# Fitting a helical minibinder to an MXAN-0049 immunity protein

One tyrosine stands out at this site, set in a loop among lysines and an arginine, where it offers both an aromatic ring and a hydrogen-bonding hydroxyl. It belongs to our target, an immunity MXAN-0049 domain-containing protein from Cystobacterineae.

The target sequence, possibly one domain of that protein: MAYSYFTVSNSRDERAIQVHDLPDQVKHYYRLTDATPVGNLFPPSTVLSVHPRSGDMLTDFIDNSDAVLEVSANAREVLMAHGVGENAAEYLPFILHDKQGRVVKERYFVVNLLSSVACFDLAKSKYKTYPNKPGKIYGIRSIHLREDQIPPDAKLFRLAEYTRFIIIRSDLVEAIQKAGLTGLAVLPLGADVS

The starting minibinder, 94 residues long: RRDREKEIEKLIDQFSDLMEDAFAGVDDDDEELKKLFRFLDRFKSRVRRFANGNSGDFSKNEIRDILRELLEETPNGFLIPVFKGSKRFERLLR

Predicted structure:
């Protein structure tokens, strides 16, 4: 059975909302890109606010600059039905404020993915290395994966060699599209993903 | 259309490379590096949205305007190494 893989990116639709950064009250917010449980360190009273320069359209996947998935309850249901259950991710509820500071009624969650997969093909991919940080890469201009290193049930995971990248498998992309969920954009492998 | 998207991504790469390369040489602070990534993600998103919404008109001037807006919105002291270390970055802002 053959699958394609993509990176998750922000929507290109100018109408879609974008949120401000995770607030400082979310201690160690960078753990949310490390495939590490945060549990009670993420308060459910956390507020995210729509950026004043963004659009106004609520989407099921929300643009952000923290390299995390922020999803509606509908998107959560689709993810859970496709192997991204509570053993694969923490679904951390937050309160969304619109541009006027009003509480958005729709339920939203930060998705803290709990797995990373070491499948970045260093020989075929384009990237740079830090002089003093062995094994750490940056400046990724193309991604090739060693697909034989990807567990056969992994549909949504962080790239272990660069955990800011979220990899999504084609069958999950199709399920999201068929459910009519909005706001997800993907980039094919080999495209500029930085 | 595809050539336009390719041109846009090339320009995004140029700006991103300058910023990331400047931090790679001097940055040992994970917190400052994460501020850079937040800034870059927002920059890329705005450029891509602008390009998608304005199929006919695109230039480096619009990218510079987006960058200036982001710099005004954001505490940007973490970009001092980029400003000090790169005349190419300064030219892209002009």
């Amino acid at each position: 059975m053959a699958y394609s893989y993509f990176t998750v990116s922000n929507s290109r639709d100018e109408r879609a909302i974008q949120v401000h950064d995770l607030p400082d009250q979310v201690k160690h917010y960078y753990r949310l890109t490390d495939a590490t449980p945060v549990g009670n360190l993420f308060p459910p009273s956390t507020v995210l606010s729509v950026h004043p320069r963004s659009g106004d359209m609520l989407t099921d996947f929300i643009d952000n600059s923290d390299a995390v998935l922020e999803v509606s309850a509908n998107a959560r249901e689709v993810l859970m039905a496709h192997g991204v259950g509570e053993n694969a991710a923490e679904y951390l509820p937050f309160i969304l404020h619109d541009k006027q500071g009003r509480v958005v009624k729709e339920r939203y969650f930060v998705v803290n993915l709990l797995s990373s997969v070491a499948c970045f093909d260093l020989a075929k991919s384009k990237y740079k290395t830090y002089p003093n940080k062995p094994g750490k890469i940056y400046g990724i201009r193309s991604i090739h994966l060693r697909e034989d290193q990807i567990p056969p049930d992994a549909k949504l995971f962080r790239l272990a060699e660069y955990t800011r990248f979220i990899i999504i498998r084609s069958d999950l992309v199709e399920a999201i599209q068929k459910a009519g969920l909005t706001g997800l954009a993907v980039l094919p492998l080999g495209a500029d993903v930085s | 259309r595809r050539d336009r998207e390719k041109e846009i991504e090339k320009l995004i790469d140029q700006f991103s490379d300058l910023m990331e390369d400047a931090f790679a040489g001097v940055d040992d602070d994970d917190e400052e590096l994460k501020k850079l990534f937040r800034f870059l993600d927002r920059f890329k998103s705005r450029v891509r949205r602008f390009a998608n919404g304005n199929s006919g008109d695109f230039s480096k001037n619009e990218i510079r305007d987006i960058l200036r807006e982001l710099l005004e919105e954001t505490p940007n002291g973490f970009l001092i190494p980029v400003f000090k270390g790169s005349k190419r970055f300064e030219r892209l802002l002009r």

All structures and binding outcomes here are computed predictions, not measurements. Each mutant is made from the best design so far, the template, and compared with it.

## 1. Positions 46 and 48

We begin in binder helix 2, with serine in place of Arg46 and glutamine in place of Arg48. Arg46 hydrogen-bonds to target His51 near target Arg53, while Arg48 rests against target Arg12.

This pair is expected to weaken the complex greatly, so the template stays. The mutant has no reliable pose, leaving no new contacts to inspect. Removing like charges looks sensible, but the lost hydrogen bond or packing may matter more.

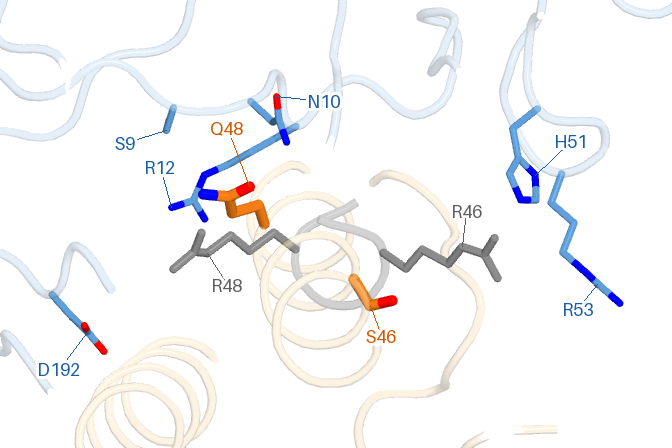
Serine in place of Arg46 and glutamine in place of Arg48, overlaid on the template's pose, with old side chains gray, new ones orange and target residues, including Arg12, His51 and Arg53, blue. Here and below, any dashes link polar atoms that lie close in one sampled model; only those that persist from model to model count as bonds in the text.

## 2. Positions 33, 45 and 73

Next come tryptophan in place of Leu33 and tyrosines in place of Ser45 and Glu73. Ser45 hydrogen-bonds to target Gln18; the other two only graze the target.

The predicted verdict is greatly reduced binding, and the mutant is dropped. No dependable pose emerges. Three aromatic side chains could crowd the interface, but we cannot blame any single one.

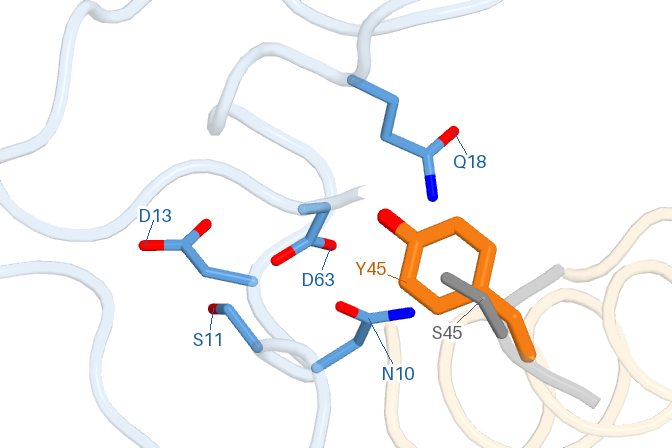
Tyrosine in place of Ser45, overlaid on the template's pose near target Asn10, Gln18 and Asp63.

## 3. Positions 30, 45 and 63

This mutant has glutamate in place of Asp30, glutamine in place of Ser45 and alanine in place of Ile63. Asp30 pairs with target Lys136 and Ser45 with target Gln18, while Ile63, in helix 3, makes no lasting target contact.

The prediction places it above the template, and all three substitutions carry forward. Glu30 lies against target Tyr30. Gln45 keeps the Gln18 bond, touches target Asn10 and hydrogen-bonds to the backbone of target Asn64. Its longer polar reach plausibly helps, though that effect is not isolated.

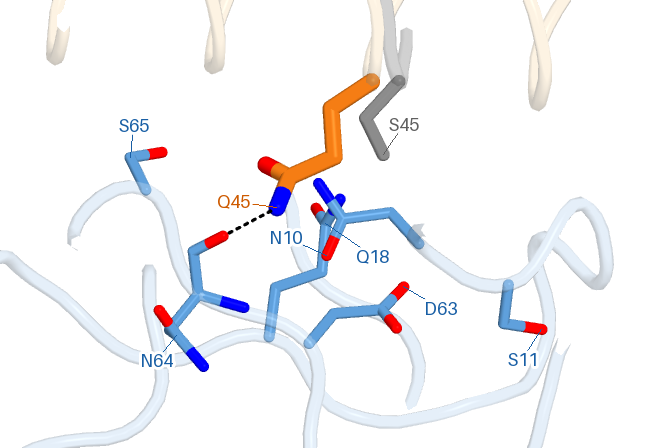
Glutamine in place of Ser45, with target Asn10, Gln18 and Asn64.

## 4. Positions 34 and 49

Now we have arginine in place of Lys34 and leucine in place of Arg49. Lys34 hydrogen-bonds to target Tyr30 and Thr33, near target Arg164. Arg49 bonds to the backbone of target Asp13 and Ala16 and forms a salt bridge with target Asp63.

The binder is thought to become better able to bind, and this mutant becomes the template. The pose shifts: Leu49 nestles against target Gln18, His51, Arg53 and Ser54, while Arg34 stays on Tyr30. Binder Gln45 now bonds to the backbone of target Val19, and binder Glu30 pairs with target Lys136. The new seating may outweigh the polar contacts lost.

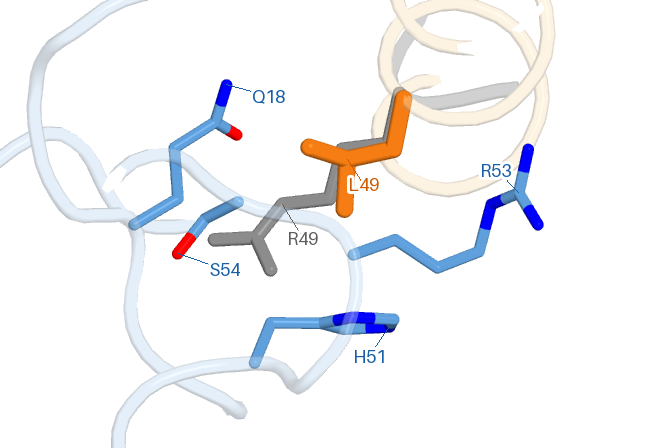
Leucine in place of Arg49, with the old binder overlaid on the new pose beside target Gln18, His51, Arg53 and Ser54.

## 5. Positions 21, 37 and 53

Here glutamate stands in place of Asp21, and tyrosines in place of Phe37 and Gly53. Binder Asp21, in helix 1, pairs with target Lys128 and hydrogen-bonds to target Tyr138. Phe37 leans on target Tyr162 and Arg164; Gly53 brushes target Arg53.

Compared with the template, this produces looser predicted binding and is discarded. Tyr37 adds a hydrogen bond to target Tyr130 and Tyr53 rests on target Arg53, but Glu21 loses both polar interactions. I suspect length matters at position 21 as well as charge.

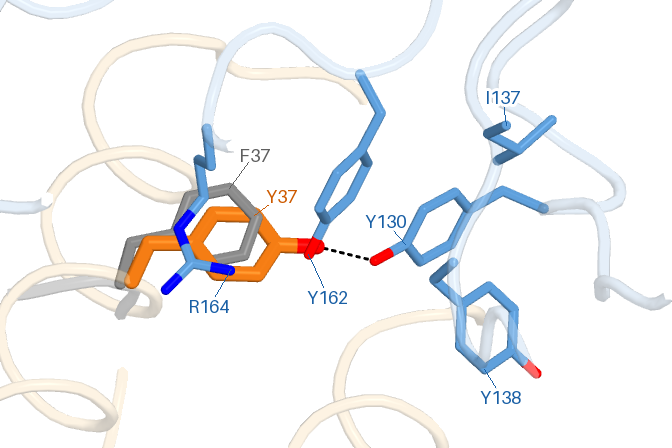
Tyrosine in place of Phe37, among target Tyr130, Tyr162 and Arg164.

## 6. Positions 2 and 45

Take glutamate in place of Arg2, which has no persistent target contact, and serine in place of Gln45, which bonds to target Val19 and touches target Ser65.

These substitutions are expected to weaken the complex severely, and neither is kept. Glu2 finds no partner, while Ser45 loses the backbone bond and only skims Ser65. Serine is probably too short, although the charge reversal at position 2 could contribute.

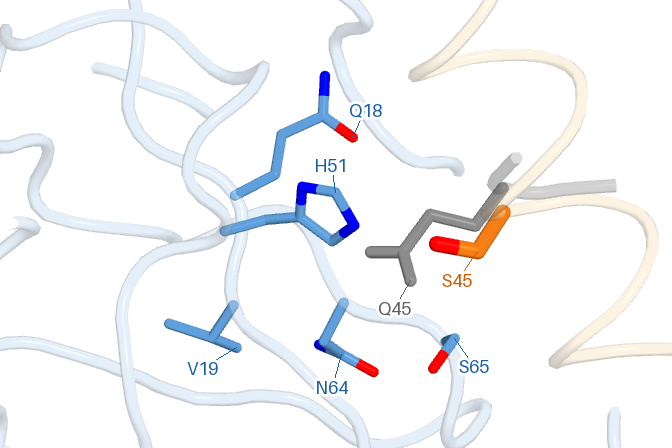
Serine in place of Gln45, near target Gln18, Val19 and Ser65.

## 7. Positions 24 and 34

This time it is tyrosine in place of Ala24 and valine in place of Arg34. Ala24, in helix 1, sits against target Tyr130 and Tyr138, and Arg34 against target Tyr30.

The computed verdict is reduced binding, so the template stands. Tyr24 contacts target Tyr130, Pro131 and Asn132 but leaves Tyr138; Val34 touches target Tyr29 and Tyr30. Alanine's methyl may fit its two rings better, though valine, a poor helix former, could share the blame.

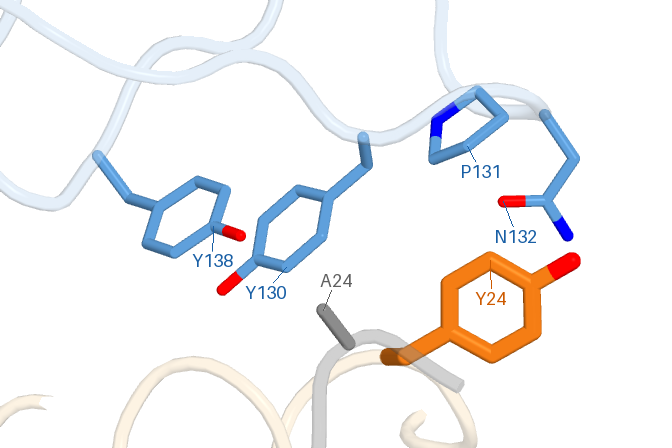
Tyrosine in place of Ala24, with target Tyr130, Pro131, Asn132 and Tyr138.

## 8. Positions 13 and 21

Helix 1 receives leucine in place of Asp13, which touches target Arg141, and arginine in place of Asp21, the partner of target Lys128 and Tyr138.

The calculation places this mutant far below the template, which we retain. Leu13 still touches Arg141, but Arg21 puts a positive charge beside Lys128. Turning a salt bridge into a repulsion is the likelier cause.

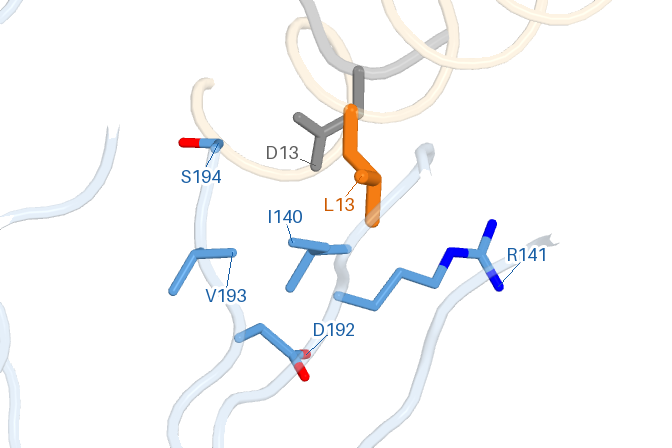
Leucine in place of Asp13, near target Arg141, Asp192 and Ser194.

## 9. Positions 20, 28 and 35

Consider glutamine in place of Glu20, glutamate in place of Asp28 and asparagine in place of Lys35. Glu20 lies on target Tyr138, loop residue Asp28 bonds through its backbone to target Lys133, and Lys35 grazes target Tyr29.

The binder is predicted to remain about as able to bind, and the template is unchanged. Gln20 and Glu28 preserve their contacts, presumably because neither interaction needs the original side chain. Asn35 has no regular partner.

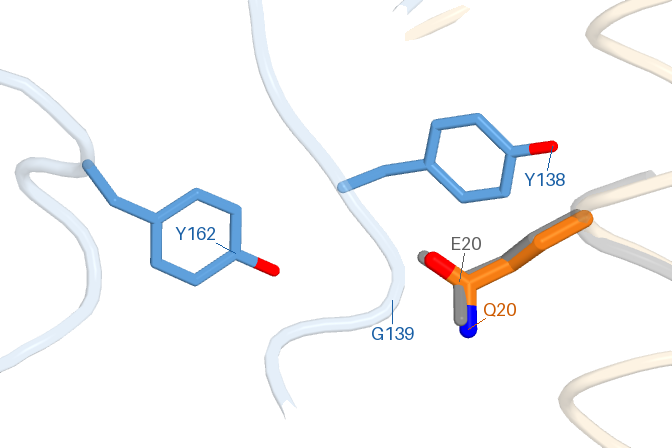
Glutamine in place of Glu20, beside target Tyr138, Gly139 and Tyr162.

## 10. Positions 20, 34 and 41

Glutamine in place of Glu20 returns, with lysine in place of Arg34 and glycine in place of Asp41. The old residues touch target Tyr138, Tyr30 and Ser65 respectively, and Asp41 also pairs with target Arg164.

Together these produce roughly equivalent predicted binding and are not adopted. Gln20 and Lys34 keep their packing. Gly41 loses its salt bridge while Lys34 gains one with target Asp34, so either the effects cancel or neither bridge counts for much.

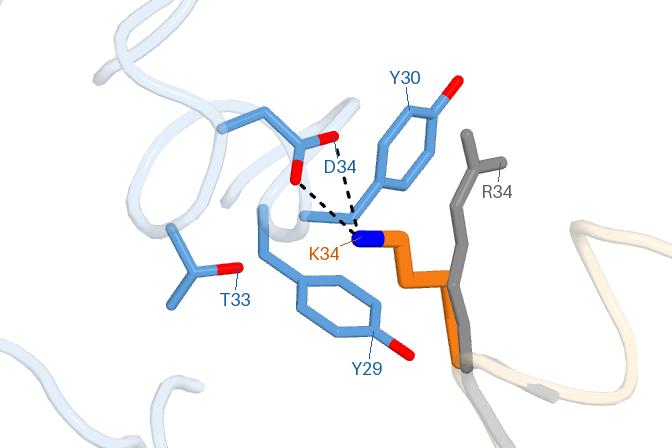
Lysine in place of Arg34, with target Tyr29, Tyr30 and Asp34.

## 11. Positions 9 and 30

Now tyrosine goes in place of Glu9 and glutamine in place of Glu30. These binder glutamates form salt bridges with target Arg12 and Lys136 respectively.

The pair is expected to weaken the complex, so both glutamates stay. Each new residue hydrogen-bonds to the same partner, and Tyr9 also lies against Arg12. Neutral hydrogen bonds seem a poor exchange for charge pairing at one or both sites.

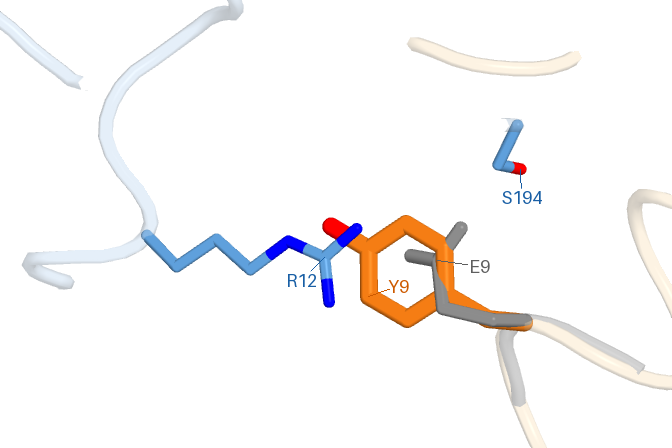
Tyrosine in place of Glu9, near target Arg12 and Ser194.

## 12. Positions 24 and 48

This mutant carries arginine in place of Ala24 and glutamine in place of Arg48. Ala24 contacts target Tyr130 and Tyr138, while Arg48 meets target Arg12.

The modelled verdict is sharply reduced binding, and we keep the template. Arg24 retains both tyrosines and bonds to the backbone of target Thr129; Gln48 touches Arg12 without repulsion. These contacts do not explain the loss. Gln48 also appeared in the first mutant, which makes it suspect, but it is never tested alone.

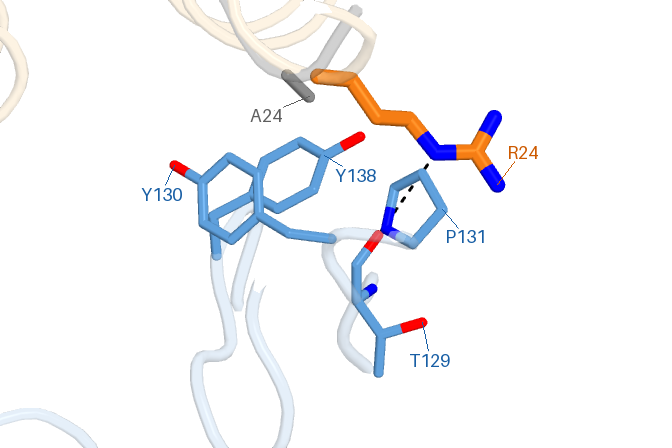
Arginine in place of Ala24, with target Thr129, Tyr130, Pro131 and Tyr138.

## 13. Positions 3, 13 and 41

Here we have glutamate in place of Asp3, glutamine in place of Asp13 and glycine in place of Asp41. Asp3 has no stable target contact, Asp13 touches target Arg141, and Asp41 engages target Ser65 and Arg164.

The prediction ranks this mutant above the template, which it replaces. Glu3 remains unengaged, and Gln13 and Gly41 scarcely reach the target. Elsewhere, binder Arg1 and Arg38 gain salt bridges with target Glu14 and Asp24 respectively. The substituted residues' own contacts do not explain the gain, which may be indirect.

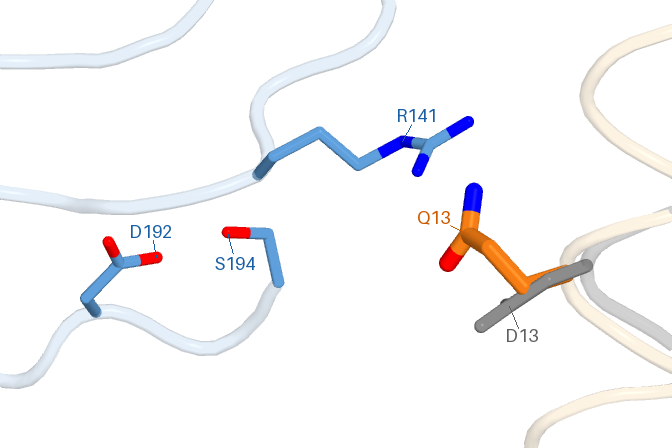
Glutamine in place of Asp13, near target Arg141, Asp192 and Ser194.

## 14. Positions 13, 26 and 94

Serines go in place of Gln13, Val26 and Arg94. Gln13 brushes target Arg141, while the other two, both in loops, lack consistent target contacts.

The binder is thought to stay about as able to bind, so nothing carries forward. Ser13 hydrogen-bonds to target Ser194 and Ser26 grazes target Lys133, while some packing elsewhere disappears. These look like minor trades.

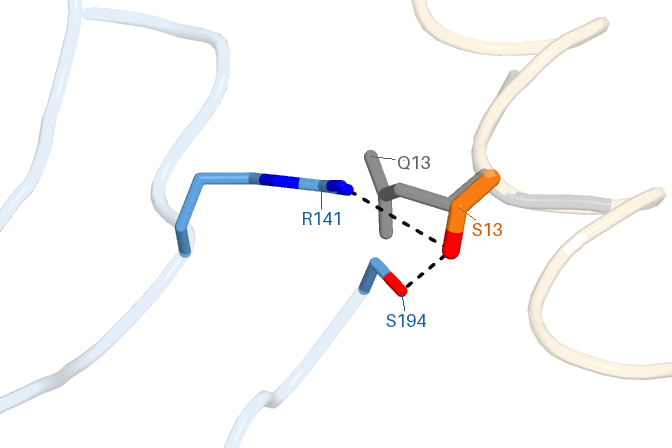
Serine in place of Gln13, with target Arg141 and Ser194.

## 15. Positions 20, 37 and 90

This mutant combines glutamine in place of Glu20, isoleucine in place of Phe37 and methionine in place of Glu90. Glu20 rests on target Tyr138 and Phe37 on target Arg164; Glu90, in helix 5, has no lasting target partner.

Against the template, predicted binding is about equivalent, and the template stays. Gln20 and Ile37 keep the same partners, and Met90 gains none. Position 37 apparently manages without an aromatic ring.

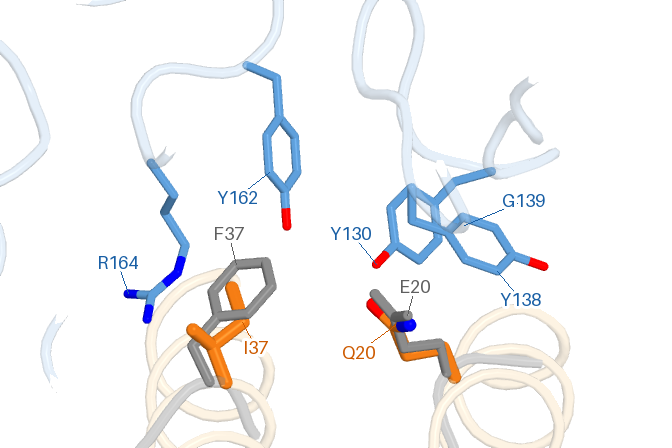
Glutamine in place of Glu20 and isoleucine in place of Phe37, with target Tyr138, Tyr162 and Arg164.

## What this target wants

The best design is mutant 13, predicted to bind far better than the start, with a confidently modelled interface. It carries Glu3, Gln13, Glu30, Arg34, Gly41, Gln45, Leu49 and Ala63.

Its sequence: RREREKEIEKLIQQFSDLMEDAFAGVDDDEEELRKLFRFLGRFKQRVRLFANGNSGDFSKNEARDILRELLEETPNGFLIPVFKGSKRFERLLR

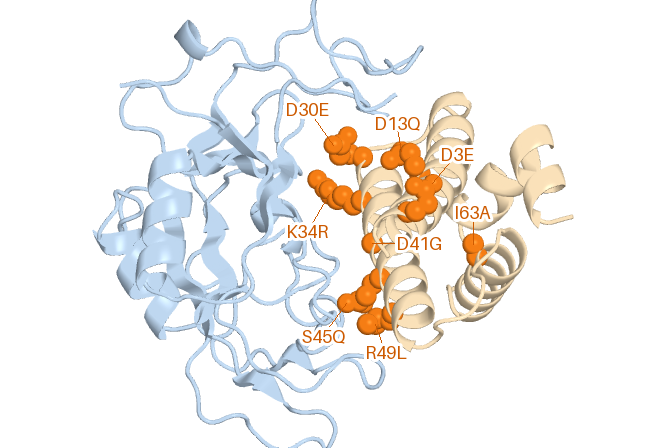
The final complex, with the target pale blue, the binder pale orange and side chains that differ from the start as orange spheres.

Because substitutions came in groups, preferences at single positions are inferences. The predictions favor acidic binder residues facing the target's basic loops: Glu9 at Arg12, Asp17 at Arg141, Glu30 at Lys136, and the short Asp21 at Lys128, where it also bonds to Tyr138. Conversely, binder Arg38 and Arg42 meet target Asp21.

They also favor a small Ala24 against target Tyr130 and Tyr138, a Gln45 long enough to reach the backbone of target Val19, and a nonpolar Leu49 beside target His51. Binder position 20 tolerates glutamine, 34 lysine and 37 isoleucine, and 41 needs no acid.

The modelled results argue against lengthening or reversing the charge of binder Asp21, enlarging Ala24, shortening Gln45, or neutralizing Glu9 and Glu30 together. Binder Arg48 seems worth keeping despite its like-charged neighbor, since both mutants lacking it are predicted to bind far worse.